Nanobody substitutions against Chlamydia trachomatis KhpA

Target, the RNA-binding protein KhpA of C. trachomatis serovar D (possibly one domain of it): MKEFLAYIVKNLVDKPEEVHLKEVQGTNTIIYELTVAKGDIGKIIGKEGRTIKAIRTLLVSVASRDNVKVSLEIMEER

Starting nanobody (VHH): QVQLVESGGGLVQAGGSLRLSCAASGLTSSLRSMAWFRRAPGKEREFVAAILWRSGYAYYADSVKGRFTISRDHAKNTVSLQMNSLRPEDTAVYYCAASRSYTDIDPDPDSPYVYWGQGTRVTVSA

Here is the predicted structure of the unmutated complex.
């Protein structure tokens, strides 16, 4: 799942080398923390947030086959 | 955790303006983003606008783009929604929402927002 998500994101952005993905175990949910270059945030979000929503929908669909809940968060560098 | 309190709702004529505010309190140092959603009578809750907390990157539903502006104030831990050129179809209860990375809360799979306010009613009359 993590590798799948990383592949999708790296193909959407201008600086794939700055894509970082961290998996965090929540209570009943796996949380993927995504970091991208500042200039690539808009490419992940998309118009009206449609791109990030589509990515989240795919993750939920894949995770449901294993009875796992997932969430995706966009992190910003400090 | 995080508590959200909305204000600024009310009755306004079409073409008018209204500014909603949402104050966040509690563990606000880890906020990732804040957003506004709305629910019109008999309809599902819909996305209105969101802002990434640190960068200020904002994005909008097409139906409000160009009329609404989301902004945040780090010092006051508030997010605001400036609503201009209001239309009767903007009539709804408006909800403030916030997201953060967390291990003890199960977020909505289609939305990262785990904290929600009570809502503030906006009515736009013809």
């Amino acid at each position: 799942m993590k590798e799948f998500l990383a592949y999708i994101v790296k193909n959407l952005v201008d600086k794939p080398e700055e894509v970082h993905l961290k998996e965090v175990q929540g209570t009943n949910t796996i949380i993927y923390e995504l970091t991208v270059a500042k200039g690539d945030i808009g490419k992940i979000i998309g118009k009206e947030g449609r791109t990030i929503k589509a990515i989240r929908t795919l993750l939920v669909s894949v995770a449901s086959r294993d009875n796992v809940k997932v969430s995706l968060e966009i992190m910003e560098e400090r | 955790q995080v508590q959200l309190v909305e204000s600024g709702g009310g009755l306004v004529q079409a073409g008018g303006s209204l500014r909603l505010s949402c104050a966040a309190s509690g563990l606000t140092s880890s906020l990732r983003s804040m957003a506004w959603f709305r629910r019109a009578p008999g309809k599902e809750r819909e996305f209105v606008a969101a802002i990434l907390w640190r960068s200020g990157y904002a994005y909008y539903a097409d139906s409000v783009k160009g009329r609404f502006t989301i902004s945040r104030d780090h010092a006051k831990n508030t997010v605001s929604l400036q609503m201009n050129s209001l239309r009767p179809e903007d009539t709804a209860v408006y909800y403030c929402a916030a997201s953060r990375s967390y291990t003890d809360i199960d977020p909505d799979p289609d939305s990262p927002y785990v904290y929600w306010g009570q809502g503030t009613r906006v009515t736009v009359s013809a």

The site on the target comprised helical residues (Ile41, Gly42, Ile45, Arg50, Ile52, Lys53, Arg56), a strand (Ser71 to Ile74) and loop residues (Lys47, Glu48, Gly49, Glu76). Numbering is sequential along each chain and follows no antibody scheme. Every structure and binding effect described here was computed, not measured. The starting nanobody, which could not be placed reliably on the target, served as the first lead.

Round 1. When I105S/Y113D was introduced into the starting design, predicted binding improved. With these two CDR3 substitutions the binder took up a defined pose, in which its Ser105 grazed target Glu48, Gly49 and Lys53 and its Asp113 made no lasting contact. A small polar side chain may have suited this charged patch better than isoleucine, although neither substitution was tested alone. Both were carried forward.

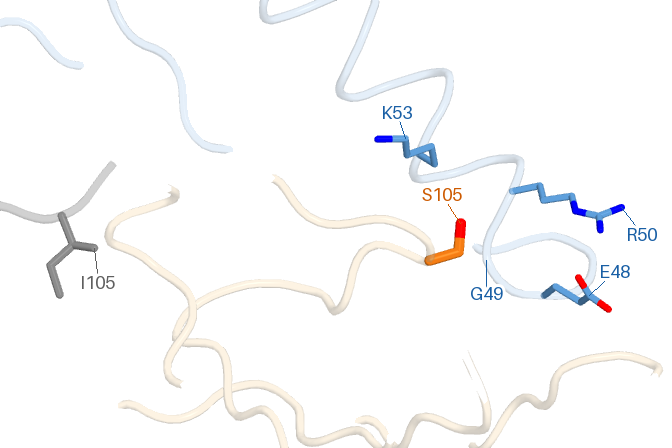
I105S with the old binder overlaid on the new pose, showing the old side chain in gray, the new one in orange, and target Glu48, Gly49, Arg50 and Lys53 in blue. These views use one predicted model apiece and draw its polar contacts as dashes; a bond that most other predictions lack is treated as absent in the text.

Round 2. Modelled binding after R32Y/Y102S was worse than that of the current lead. Arg32 in CDR1 had formed a salt bridge with target Glu73. Tyr102 in CDR3 had rested against target Ile52, Arg56 and Leu72, with a hydrogen bond to Arg56. The variant had no dependable pose, plausibly because it lacked the positive charge, the ring at 102, or both. It was dropped.

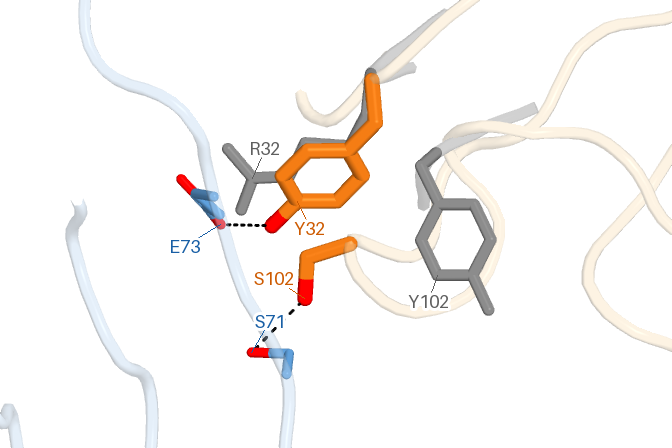
R32Y/Y102S with the old binder overlaid on the new pose, alongside target Ser71 and Glu73.

Round 3. S105E/D106E, binder against the target: a predicted regression from the current lead. In CDR3, Ser105 had lightly touched target Glu48, Gly49 and Lys53, while Asp106 had lain against Lys53 and made a backbone hydrogen bond to it. The variant could not be placed with confidence. Longer side chains may have crowded this spot, or binder Glu105 may have been repelled by target Glu48. The lead stood.

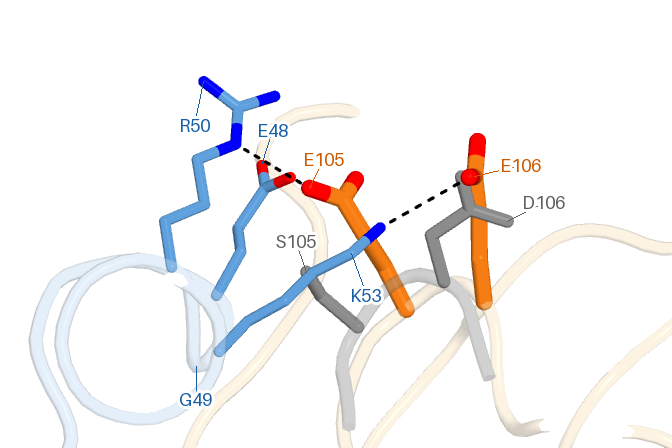
S105E/D106E with target Glu48, Gly49, Arg50 and Lys53.

Round 4. Computed binding after R32K/S105P was about the same. Binder Lys32 preserved the salt bridge to target Glu73, and binder Pro105 sat against target Arg50. Elsewhere, binder Asp106 gained a salt bridge to Arg50, and binder Tyr102 traded packing on target Leu72 for Lys53. Hydrogen bonds from binder Ser101 to the target Leu72 backbone and from Tyr102 to target Arg56 were lost. Gains and losses apparently balanced, and the lead was unchanged.

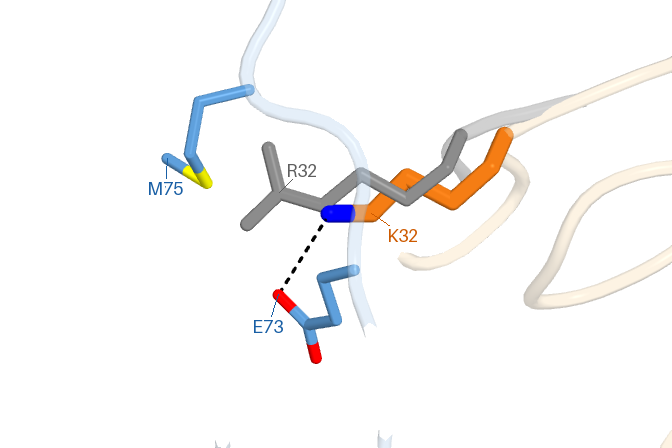
R32K with target Glu73 and Met75.

Round 5. When Y59K/D113Q was introduced into the current lead, predicted binding declined sharply. Tyr59 in CDR2 had covered target Ile45, Glu48 and Gly49, whereas binder Asp113 had no regular partner. No reliable pose remained. A flexible, charged lysine was probably a poor replacement for a flat ring over this partly nonpolar surface, though an indirect effect of D113Q could not be excluded. Neither was kept.

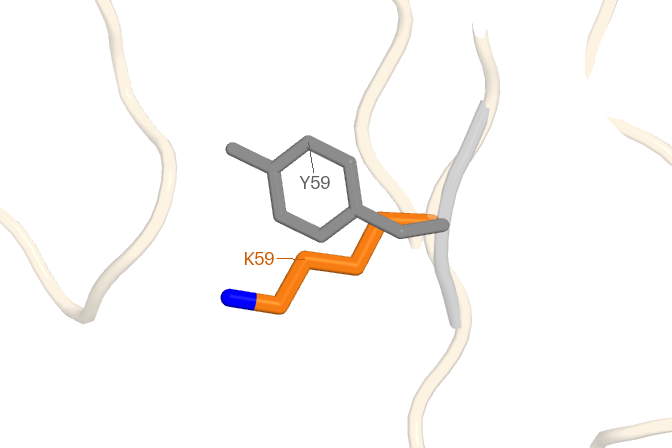
Y59K with the old binder overlaid on the new pose and no target residue near enough to draw.

Round 6. Modelled binding after Y59I/S101N was far worse than that of the current lead. The pair removed the binder's Tyr59 ring and replaced Ser101 in CDR3, which had hydrogen-bonded to the backbone of target Leu72. The pose became uncertain. Hydrophobicity alone may not have sufficed at position 59, but S101N could also have contributed. The variant was set aside.

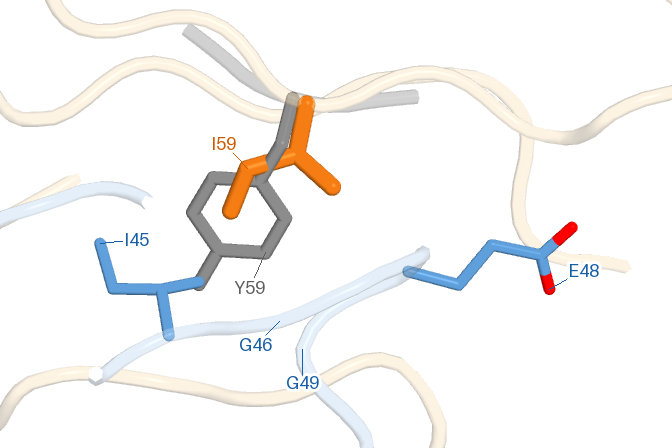
Y59I with target Ile45, Gly46, Glu48 and Gly49.

Round 7. R100Y/P107Q, binder against the target: a predicted improvement on the current lead. In CDR3, Arg100 had only brushed target Glu73 and Pro107 had made no persistent contact. Neither replacement engaged the target steadily, so their own contacts did not explain the gain. Elsewhere, binder Tyr102 gained a hydrogen bond to the backbone of target Ile74, and binder Arg32 and Asp104 settled against target Glu73 and Gly49, respectively. Tyr102 let go of target Arg56, and binder Ser101 lost its bond to target Leu72. The loop may have reseated itself. Both substitutions were carried forward.

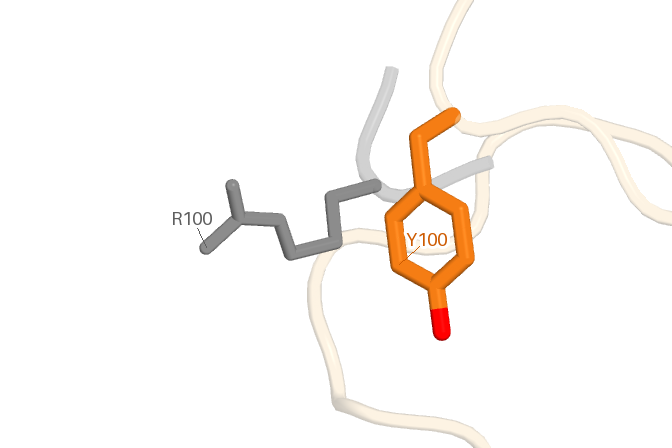
R100Y, with no target residue near enough to draw.

Round 8. Computed binding after R32N/D104E was much weaker. Binder Arg32 had held a salt bridge with target Glu73, and Asp104 in CDR3 another with target Lys53, while also lying against Gly49. The variant found no convincing pose. Asparagine removed the charge at 32, and glutamate kept the charge at 104 but may have been too long to fit. The effects could not be separated, and the lead stood.

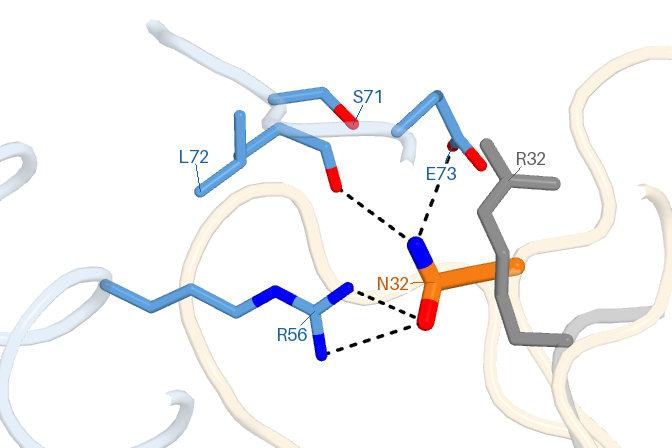
R32N with target Arg56, Ser71, Leu72 and Glu73.

Round 9. When S55Y/D113Y was introduced into the current lead, predicted binding fell steeply. Ser55 in CDR2 had nestled against target Glu76, hydrogen-bonding through both backbone and side chain. Binder position 113, which lacked a steady contact, reverted to its starting residue. The variant had no trustworthy pose. Tyrosine may have been too bulky at 55, though the reversion could also have mattered. Both were discarded.

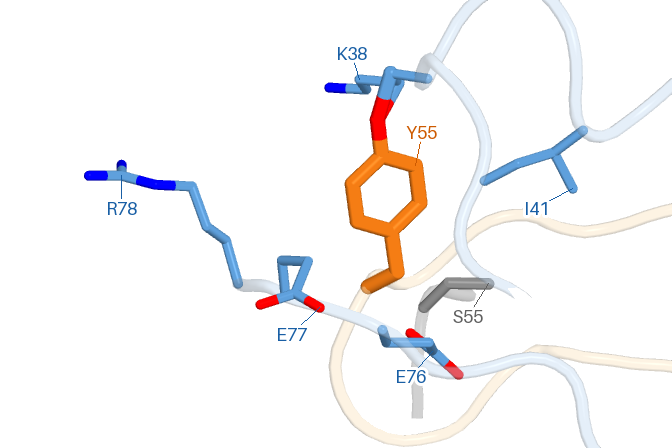
S55Y with target Lys38, Ile41, Glu76, Glu77 and Arg78.

Round 10. Modelled binding after S55H/D106E was far worse than that of the current lead. A ring again replaced the binder's small hydrogen-bonding partner for target Glu76, and again the pose was unresolved. Binder Asp106 had only skimmed target Arg50 and Lys53. Crowding at 55 would fit both rounds, but D106E had also been part of the decline in round 3. The lead was retained.

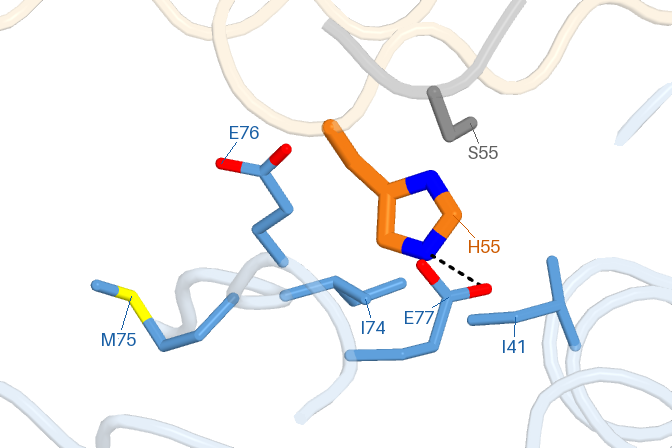
S55H with target Ile41, Ile74, Met75, Glu76 and Glu77.

Round 11. Y59S/D104W, binder against the target: a large predicted regression from the current lead. Binder Tyr59 had lain over target Ile45 and Glu48, and binder Asp104 had paired with target Lys53 beside Gly49. Serine offered little packing surface, and tryptophan put uncharged bulk in place of a short acid. Either could have accounted for the loss of a defined pose. Neither was kept.

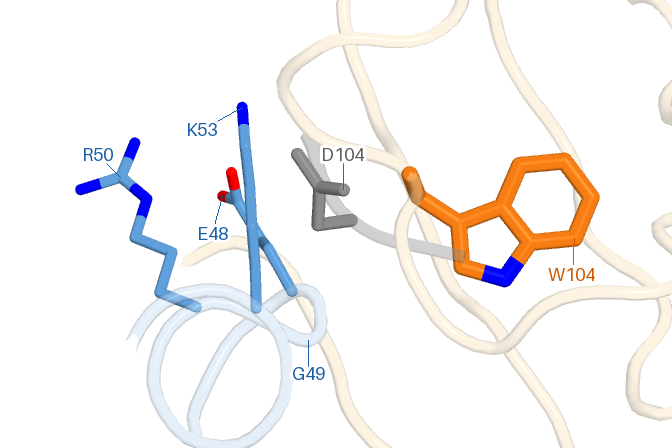
D104W with target Glu48, Gly49, Arg50 and Lys53.

Round 12. Computed binding after Y59I/S101Q was much weaker. Binder Ser101 had by now only a glancing contact with target Arg56, so suspicion fell on the removal of binder Tyr59 from target Ile45 and Glu48, although Y59I was never tested alone. The variant could not be positioned reliably and was dropped.

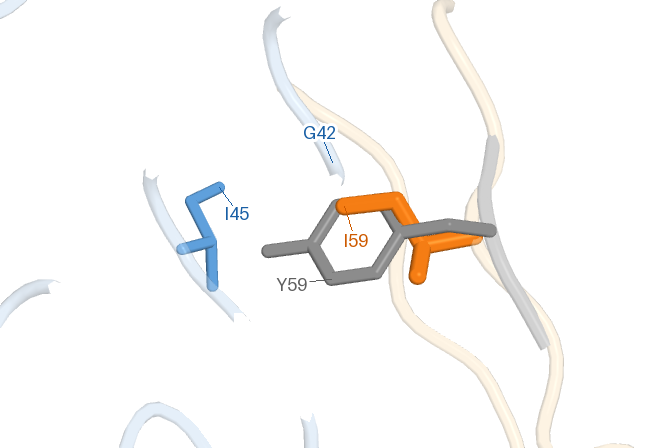
Y59I with the old binder overlaid on the new pose, alongside target Gly42 and Ile45.

Round 13. When R54Q/S101E was introduced into the current lead, predicted binding improved. Arg54 in CDR2 had leaned on target Glu76 and made a backbone hydrogen bond to it, but sat near the like charge of target Arg78. Neutral Gln54 scarcely touched Glu76. Binder Glu101 turned serine's faint contact with target Arg56 into packing and a salt bridge. Binder Arg32 also gained a hydrogen bond to the target Leu72 backbone, and binder Tyr102 came against target Glu73. Relieved repulsion, the new charge pair, or both may have helped. Both substitutions were carried forward.

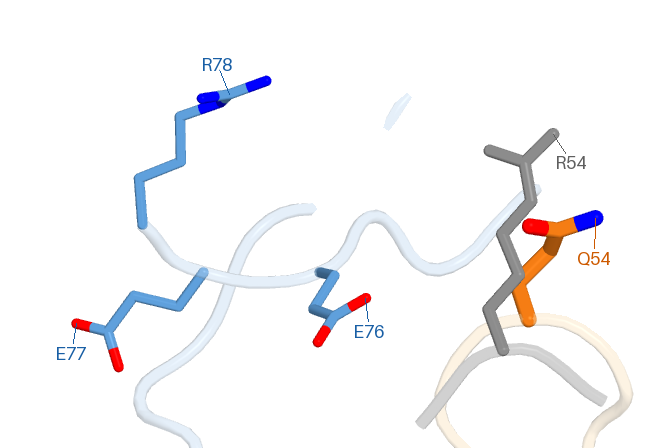
R54Q with target Glu76, Glu77 and Arg78.

Round 14. Modelled binding after T103I/S105L was far worse than that of the current lead. In CDR3, Thr103 had just reached target Glu48 and Gly49. Binder Ser105 had fitted against Glu48, with a backbone-to-backbone hydrogen bond to it and further hydrogen bonds to Glu48 and target Arg50. No credible pose remained. Leucine could not supply serine's hydroxyl, and two larger nonpolar side chains probably suited this polar loop poorly. The lead stood.

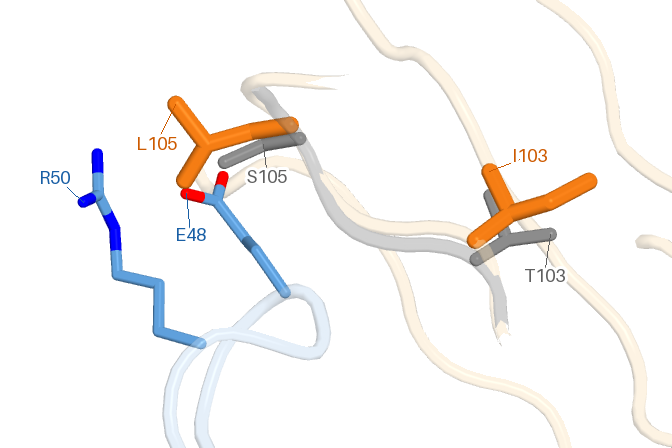
T103I/S105L with target Glu48 and Arg50.

The best design overall came from round 13 and carried R54Q/R100Y/S101E/I105S/P107Q/Y113D. It was predicted to bind far better than the start, with moderate confidence in its modelled interface.

Final nanobody: QVQLVESGGGLVQAGGSLRLSCAASGLTSSLRSMAWFRRAPGKEREFVAAILWQSGYAYYADSVKGRFTISRDHAKNTVSLQMNSLRPEDTAVYYCAASYEYTDSDQDPDSPDVYWGQGTRVTVSA

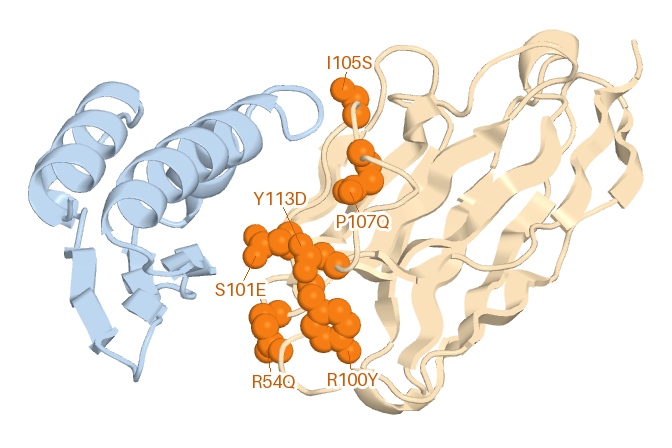
The whole final complex, with the target in pale blue, the binder in pale orange and side chains that differ from the start as orange spheres.

The predictions favored a CDR3 that matched the target's charges: Glu101 for target Arg56, the short acid Asp104 for target Lys53, and a compact residue at 105, where serine hydrogen-bonded to target Glu48 and Arg50 and proline was tolerated in an earlier lead. Along the target strand they favored an aromatic binder Tyr102, against Ile52, Glu73 and Ile74, and a long basic residue at binder position 32. The final Arg32 lay against target Glu73 and hydrogen-bonded to Ser71 and the Leu72 backbone.

They also favored nonpolar and aromatic cover around target Ile45, supplied by binder Tyr59 with the untested Leu52 and Tyr57. Framework Phe47 and Asp62, also untested, met target Glu48 and Lys47, respectively. Because all substitutions came in pairs, the cautions remain inferences: the predictions disfavored losing the ring at binder position 59 or 102, removing the charge at 32, adding bulk at 55 or 103 to 106, replacing Asp113, and placing a positive charge near target Arg78.